Designing a minibinder against a YbaB/EbfC family protein

A surface rich in methionine, leucine and phenylalanine poses a problem of fit. Nonpolar side chains offer little directional chemistry, so a binder must cover them closely while accommodating the polar groups among them. Our target, a YbaB/EbfC family nucleoid-associated protein from Flavobacterium sp., presents such a site.

The target sequence is: MFGDLMGMMGKLQETQQKIEETKQRLTTVYIDEKSSDGLLEVTCTANRTIRFLTIDEALLQDKEMLEDYLITVINKAIERAGQIQEAELAAVAKEGLPNIPGMNLFR

The starting binder, a 75-residue helical design, is: SQEARDILGVFDFLVPFAGQFGRQAEKVYRRGKAAGLSDEEIMAKLDELNAVSQKQLPKEMAEISRAILRRRAAQ

Modelled complex:
Amino acid sequence: MFGDLMGMMGKLQETQQKIEETKQRLTTVYIDEKSSDGLLEVTCTANRTIRFLTIDEALLQDKEMLEDYLITVINKAIERAGQIQEAELAAVAKEGLPNIPGMNLFR
Amino acid sequence: SQEARDILGVFDFLVPFAGQFGRQAEKVYRRGKAAGLSDEEIMAKLDELNAVSQKQLPKEMAEISRAILRRRAAQ
Repeated sequence: MFGDLMGMMGKLQETQQKIEETKQRLTTVYIDEKSSDGLLEVTCTANRTIRFLTIDEALLQDKEMLEDYLITVINKAIERAGQIQEAELAAVAKEGLPNIPGMNLFR
Repeated sequence: SQEARDILGVFDFLVPFAGQFGRQAEKVYRRGKAAGLSDEEIMAKLDELNAVSQKQLPKEMAEISRAILRRRAAQ
């Protein structure tokens, strides 16, 4: 091998493969979110795909209330899923980052 | 979190750099073999490529670092 840069490039390529593998695993990681009263539940994957909705019949009586509940709980689920995805991918990527002068931002 | 996003941003920047270096190294190897160079001669050319690339990488990382620090200061 002809230097530390070649080793760094190989590590980055390996890490990119691990990131892709992690993305695939996250499609099977489920997140459940509920309204505060439990009348609406949303289930999504950590890669932000909605899988299930459970709507209590009480919400069916008021269309605008249901719409507000959906927006609130779905956005909450997607935000939490995004946080999980970012944390998982960043942990993998951090192990692949090179030790380069001036990049002490993430020790 | 913001740290997580910054880590992913740095990684996404480094991947194209790694790809470019790998393609250049492959060209050096193939051209050297086609020209009948010895393994020692090809390795010397790869060492030269590595040395040039090592001078470039800190410059690119400084740009990324400045962008991160500017964004943090604006929050």

Every structure and outcome here is a computer prediction, not a laboratory measurement. Each round mutates the template, meaning the best design so far, and is judged against it.

Round 1 makes D47N/Q54R in the binder's second helix. D47 grazes target F2, and Q54 rests against target L5. The variant is predicted to bind more strongly and becomes the template. N47 hydrogen-bonds to the backbone of target F2, while R54 keeps the L5 contact and forms a salt bridge with target D4. Elsewhere, binder R72 gains a hydrogen bond to the backbone of target L105. These polar links probably help, though the two mutations share the credit.

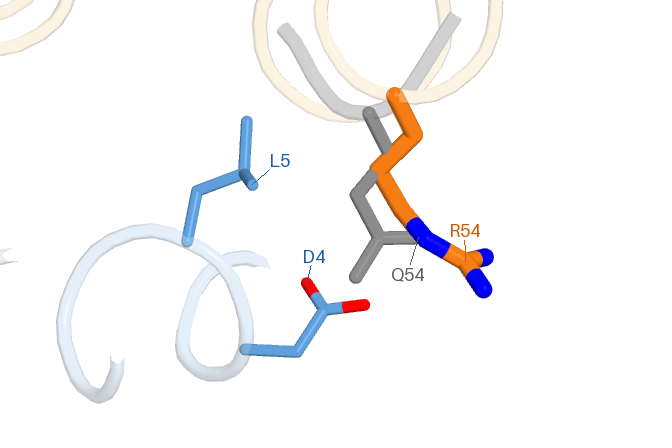
Q54R beside target D4 and L5, with the old side chain gray, the new one orange and target residues blue. Throughout, dashed lines are the polar contacts of just the one model drawn; the discussion ignores those that don't recur across predictions.

Round 2 makes S1N/A18S. The backbone of S1 hydrogen-bonds to target E86, and A18, in the first helix, touches target M9. For the complex, this is a predicted affinity-reducing change. Both contacts survive, although binder R72 stops packing against target L105. A hydroxyl may be poorly suited to the nonpolar surroundings of position 18, but S1N could also contribute.

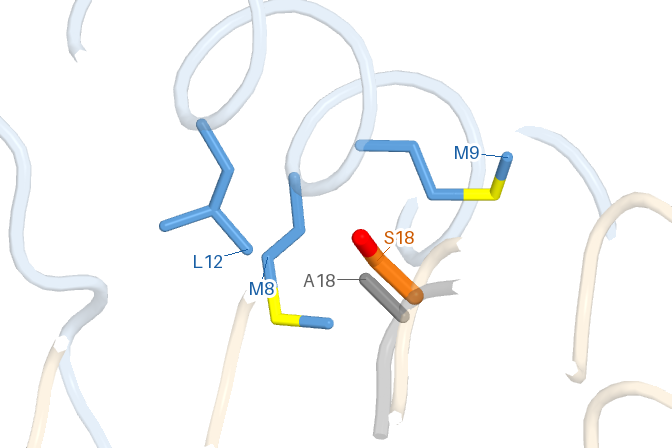
A18S beside target M8, M9 and L12.

Round 3 makes A18L/K45L/E60D. A18 touches target M9, while K45 and E60 have no lasting target contact. In the model, the combination seems to diminish affinity. L18 reaches target M8, M9 and L12, but binder F17 and L57 lose M8, and binder F21 loses M9. The leucine may partly displace its neighbors. L45 and D60 stay off the target, so contacts cannot reveal their role.

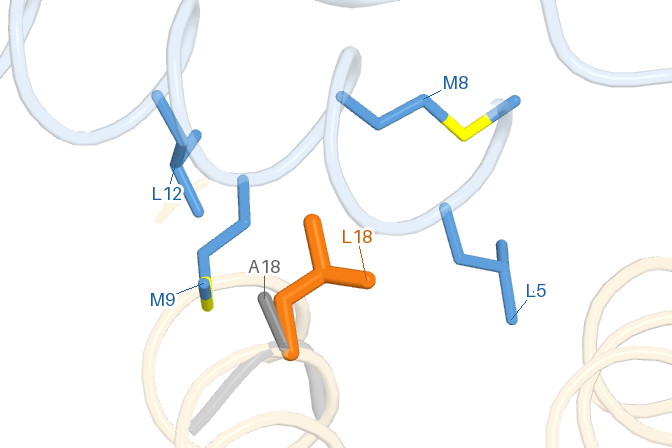
A18L beside target L5, M8, M9 and L12.

Round 4 changes the second helix by N50H/P58D/R71K. N50 lies against target F2 and L5 and hydrogen-bonds to D4 and the M1 backbone; P58 and R71 have no steady partner. What follows is a predicted enhancement of binding, and all three mutations enter the template. H50 preserves asparagine's contacts and adds packing against target M1, plausibly because its ring combines polar atoms with a broader face. D58 only brushes target P101 and K71 makes no contact, though removing a proline might ease the helix.

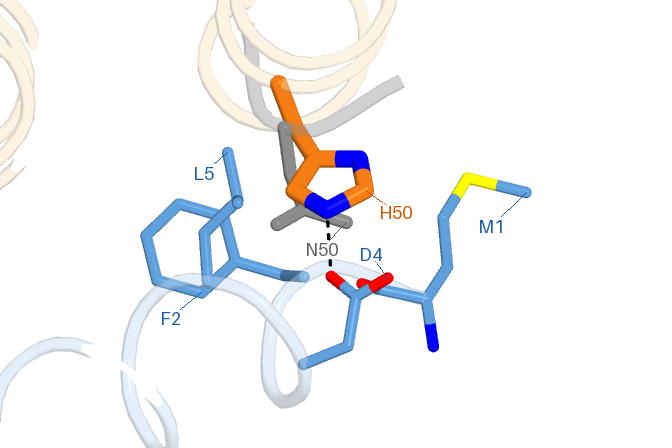
N50H beside target M1, F2, D4 and L5.

Round 5 makes A18L/G19E/Q24E. Of the old residues, only A18 has a steady partner, target M9. Following these mutations, the complex shows roughly unchanged predicted binding, so the template stays. L18 covers target L5, M8, M9 and L12, E19 skims M9 and Q16, and E24 remains unengaged. Binder L57 again loses target M8, which may offset the added coverage.

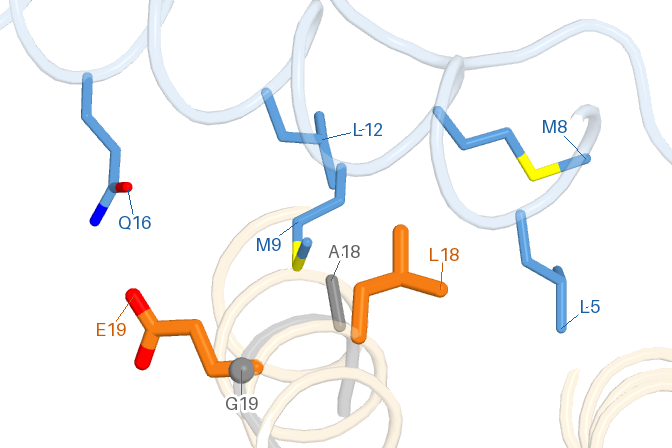
A18L and G19E beside target L5, M8, M9, L12 and Q16.

Round 6 makes A18L/S53Y. A18 touches target M9, and S53 only grazes target L5. Predicted binding stays about level, and the template is retained. L18 spreads as in round 5, again with binder L57 losing target M8. Despite its size, Y53 merely grazes L5 too, so the ring apparently finds little to cover.

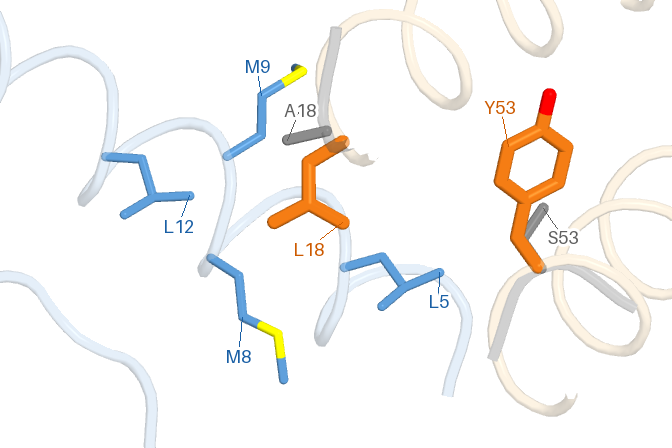
A18L and S53Y beside target L5, M8, M9 and L12.

Round 7 makes E3D/A4F/L46Y. E3 brushes target K94, L105 and F106, A4 sits against target E86, and L46 against target F2. The variant is expected to bind far more weakly than the template. D3 brushes only F106, F4 moves onto target L89 and A90, and Y46 adds target M6 and a hydrogen bond to the F2 backbone. Meanwhile, binder I7, L8 and F11 lose target A90, L89 and Q16, respectively. The added bulk may unseat the first helix.

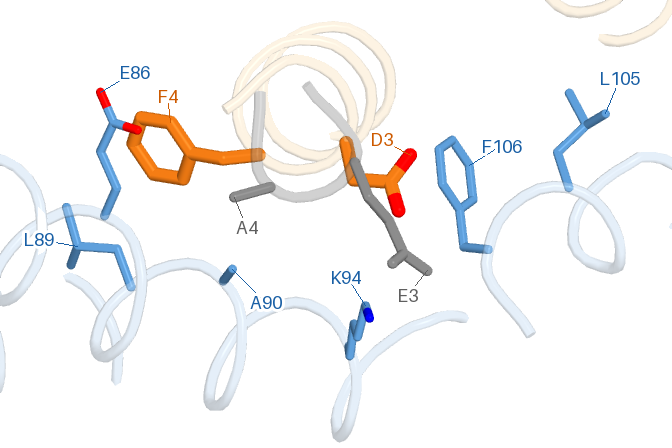
A4F and E3D beside target E86, L89, A90, K94, L105 and F106.

Round 8 makes L46Y/I68Y. L46 rests on target F2, and I68 on target L105. This pair is predicted to be strongly affinity-reducing. The model cannot place the binder reliably, so there are no new contacts to interpret. Tyrosine may be too large or polar at either position. L46Y now appears in two large losses, but never alone.

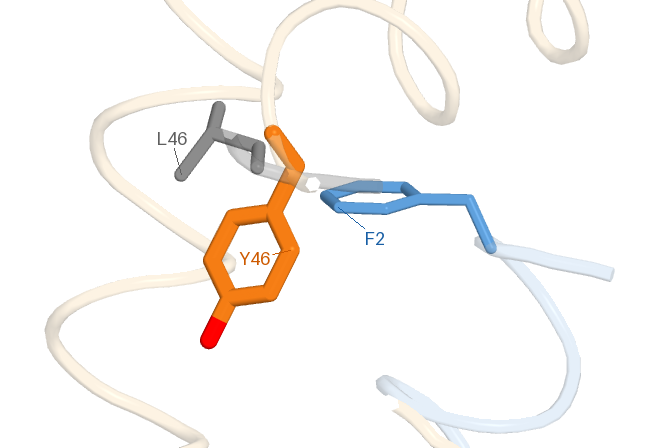
L46Y beside target F2.

Round 9 makes A4G/R54P. A4 touches target E86, while R54 pairs with target D4 and lies against L5. The mutations seem to diminish predicted affinity sharply, and no dependable binding arrangement emerges. Proline cannot supply the salt bridge, and both glycine and proline tend to destabilize helices, so the damage may extend to the fold.

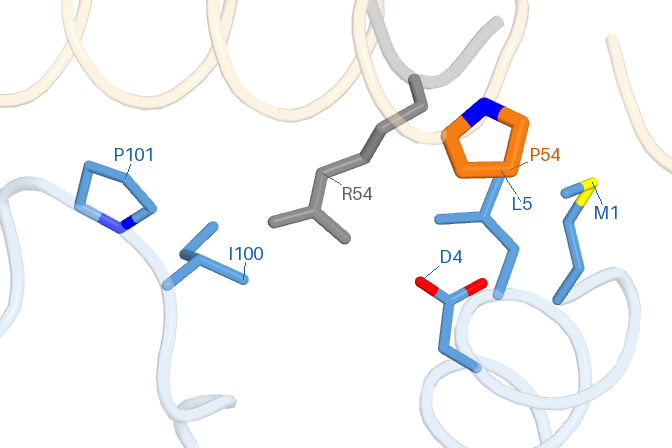
R54P laid onto the template's pose, near target M1, D4, L5, I100 and P101.

Round 10 changes the binder by P16E/A18L/K45L. A18 touches target M9, while P16 and K45 have no steady partner. The predicted result is enhanced binding, and this variant becomes the template. L18 covers target L5, M8 and M9. Binder V15 gains target L12 and Q16, and binder F11 gains L97, although a few other contacts lapse. E16 and L45 stay off the target. Since A18L brought no net gain in earlier combinations, replacing the helical proline may be what helps, but no variant isolates it.

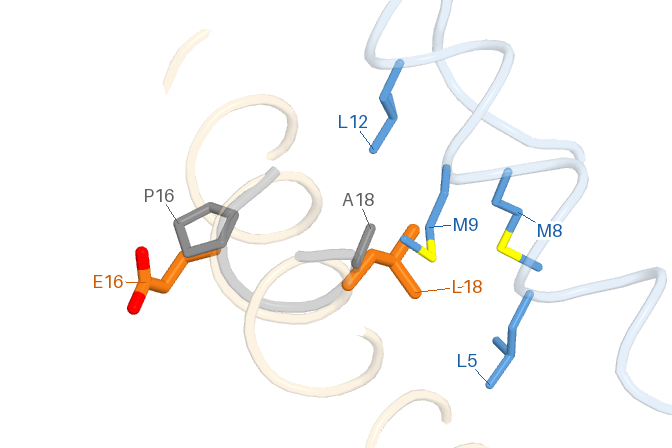
A18L and P16E, with target L5, M8, M9 and L12.

Round 11 makes R5L/L18Y/R72N. R5 forms a salt bridge with target E86, L18 covers target L5, M8 and M9, and R72 packs against target L105 and hydrogen-bonds to its backbone. Following these mutations, the complex shows greatly impaired predicted binding. The new leucine still touches E86 but cannot pair with its charge, and N72 loses the target altogether. Y18 adds target L12. Losing both arginine anchors is a likely cause, though the tyrosine may contribute.

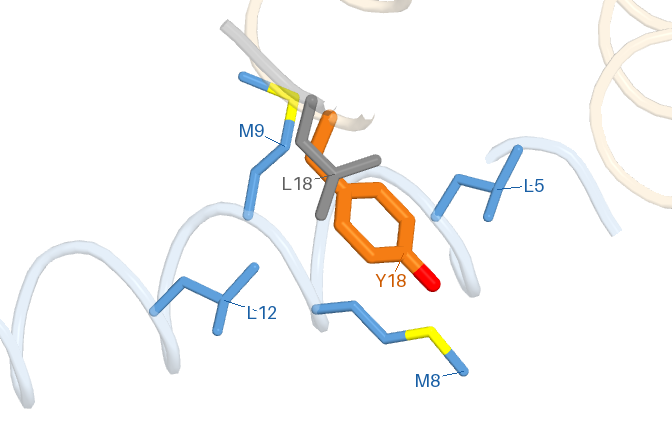
L18Y beside target L5, M8, M9 and L12.

Round 12 makes N47D/S53Y/S65A. In this template, N47 only grazes target F2, S53 target L5, and S65 target G102 and L105. Predicted binding goes down. The replacements keep the same light touches, so contacts do not explain the decline. Returning a negative charge to position 47 may be unfavorable, which would fit round 1.

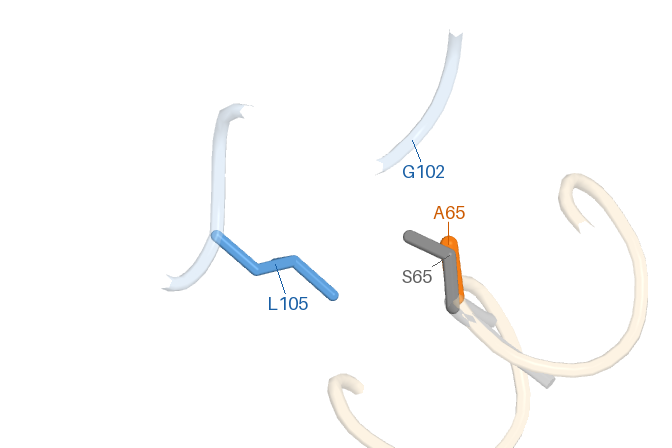
S65A beside target G102 and L105.

Round 13 makes L8F/L14Q/N47S. L8 lies against target L89 and A90, L14 against target P98, and N47 brushes target F2. The variant is predicted to bind far more weakly, and its placement is uncertain. Phenylalanine may crowd the target helix, while glutamine puts a polar amide into a nonpolar contact.

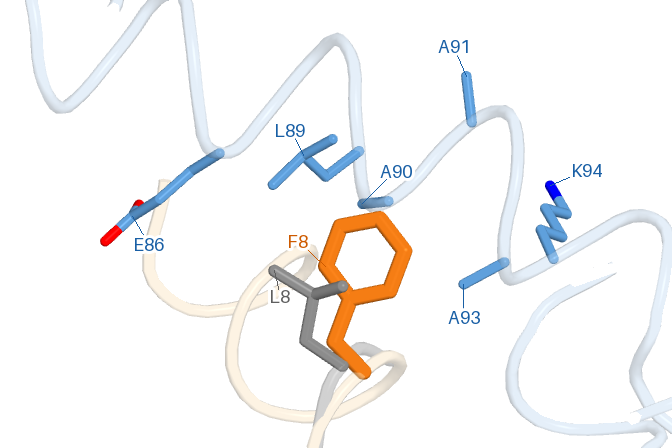
L8F laid onto the template's pose, near target E86, L89, A90, A91, A93 and K94.

Round 14 makes E3M/I7A/N47D. E3 brushes target F106 and N47 target F2, while I7 spans target A90, A93, K94 and F106. This is a predicted affinity-reducing change. A7 retains only K94 and F106, M3 grazes K94, and D47 still brushes F2. Alanine probably leaves space unfilled, although N47D also accompanied the decline in round 12.

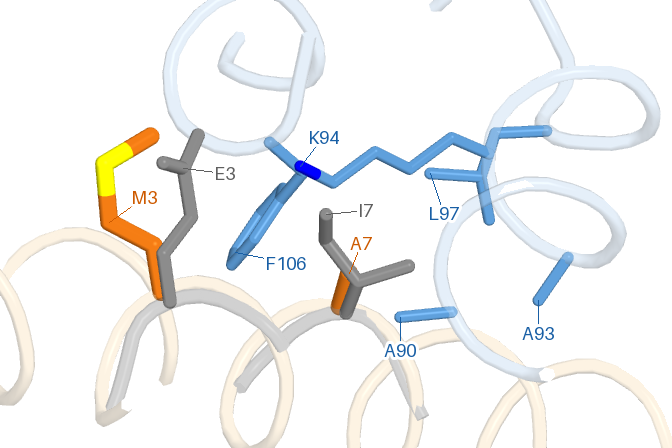
I7A and E3M beside target A90, A93, K94, L97 and F106.

Round 15 makes S1D/L57H. The S1 backbone hydrogen-bonds to target E86, and L57 bridges target M8 and I100. The pair seems to diminish predicted affinity greatly, leaving no trustworthy model of the complex. Histidine may be too polar between these nonpolar residues, and aspartate could repel E86.

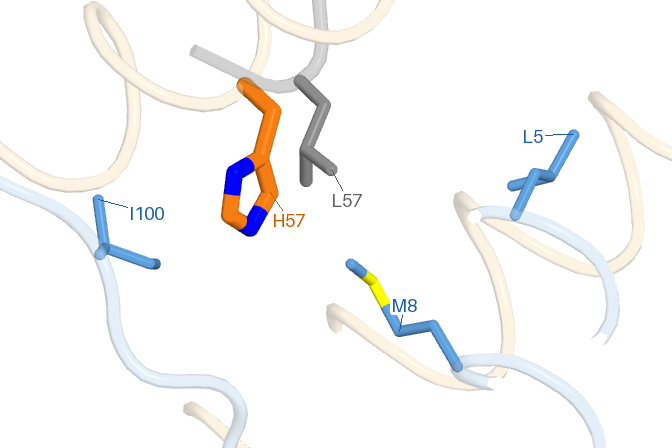
L57H beside target L5, M8 and I100.

Round 16 changes the binder by L8F/F11Q. L8 touches target L89 and A90, while F11 lies among target L12, T15, Q16, I19, A93 and L97. What follows is severe predicted impairment, with the binder's position unresolved. Glutamine probably cannot replace a ring that joins two target helices. L8F, shared with round 13, is also suspect.

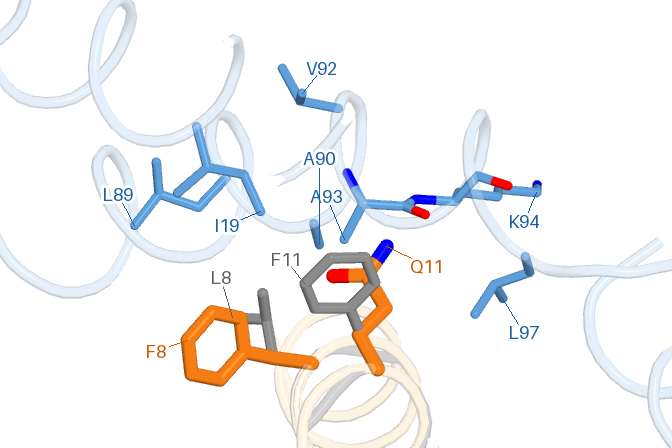
F11Q and L8F laid onto the template's pose, near target I19, L89, A90, V92, A93, K94 and L97.

The best design is the round 10 template, carrying P16E/A18L/K45L/D47N/N50H/R54 in place of Q54/P58D/R71K. It has a confidently modelled interface and is predicted to bind far better than the starting design.

Its sequence is: SQEARDILGVFDFLVEFLGQFGRQAEKVYRRGKAAGLSDEEIMALLNELHAVSRKQLDKEMAEISRAILRKRAAQ

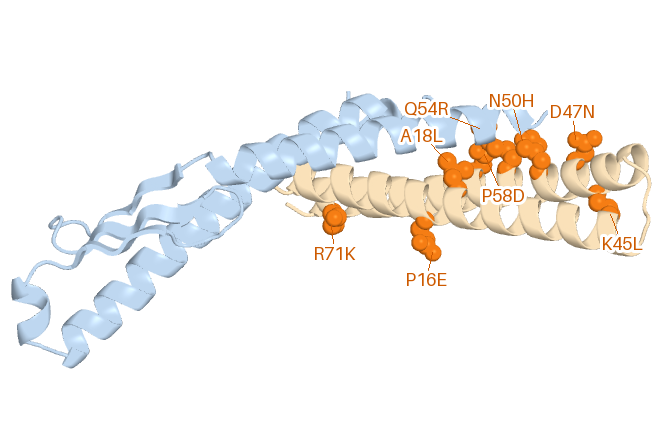
The final complex, with the target pale blue, the binder pale orange and side chains that differ from the start as orange spheres.

For this target, the predictions favor a close-fitting nonpolar face with polar anchors around it. On the binder's first helix, that means an aromatic F11 between the target helices, aliphatic I7 and L8 against the target stretch from L89 to K94, and L14 on target P98. Position 18 accommodates leucine against target L5, M8 and M9. On the second helix, aliphatic L46, L57 and I68 cover target F2, M8 with I100, and L105, respectively.

The favored anchors are binder R5 for target E86, R54 for target D4, H50 for target M1 and D4, and R72 for the target L105 backbone, with neutral asparagine at binder position 47. The predictions argue against helix-breaking residues, polar replacements in the nonpolar face, shrinking I7, and aromatic bulk at binder positions 4, 8, 46 and 68. Because every round combines mutations, each single-position preference remains an inference.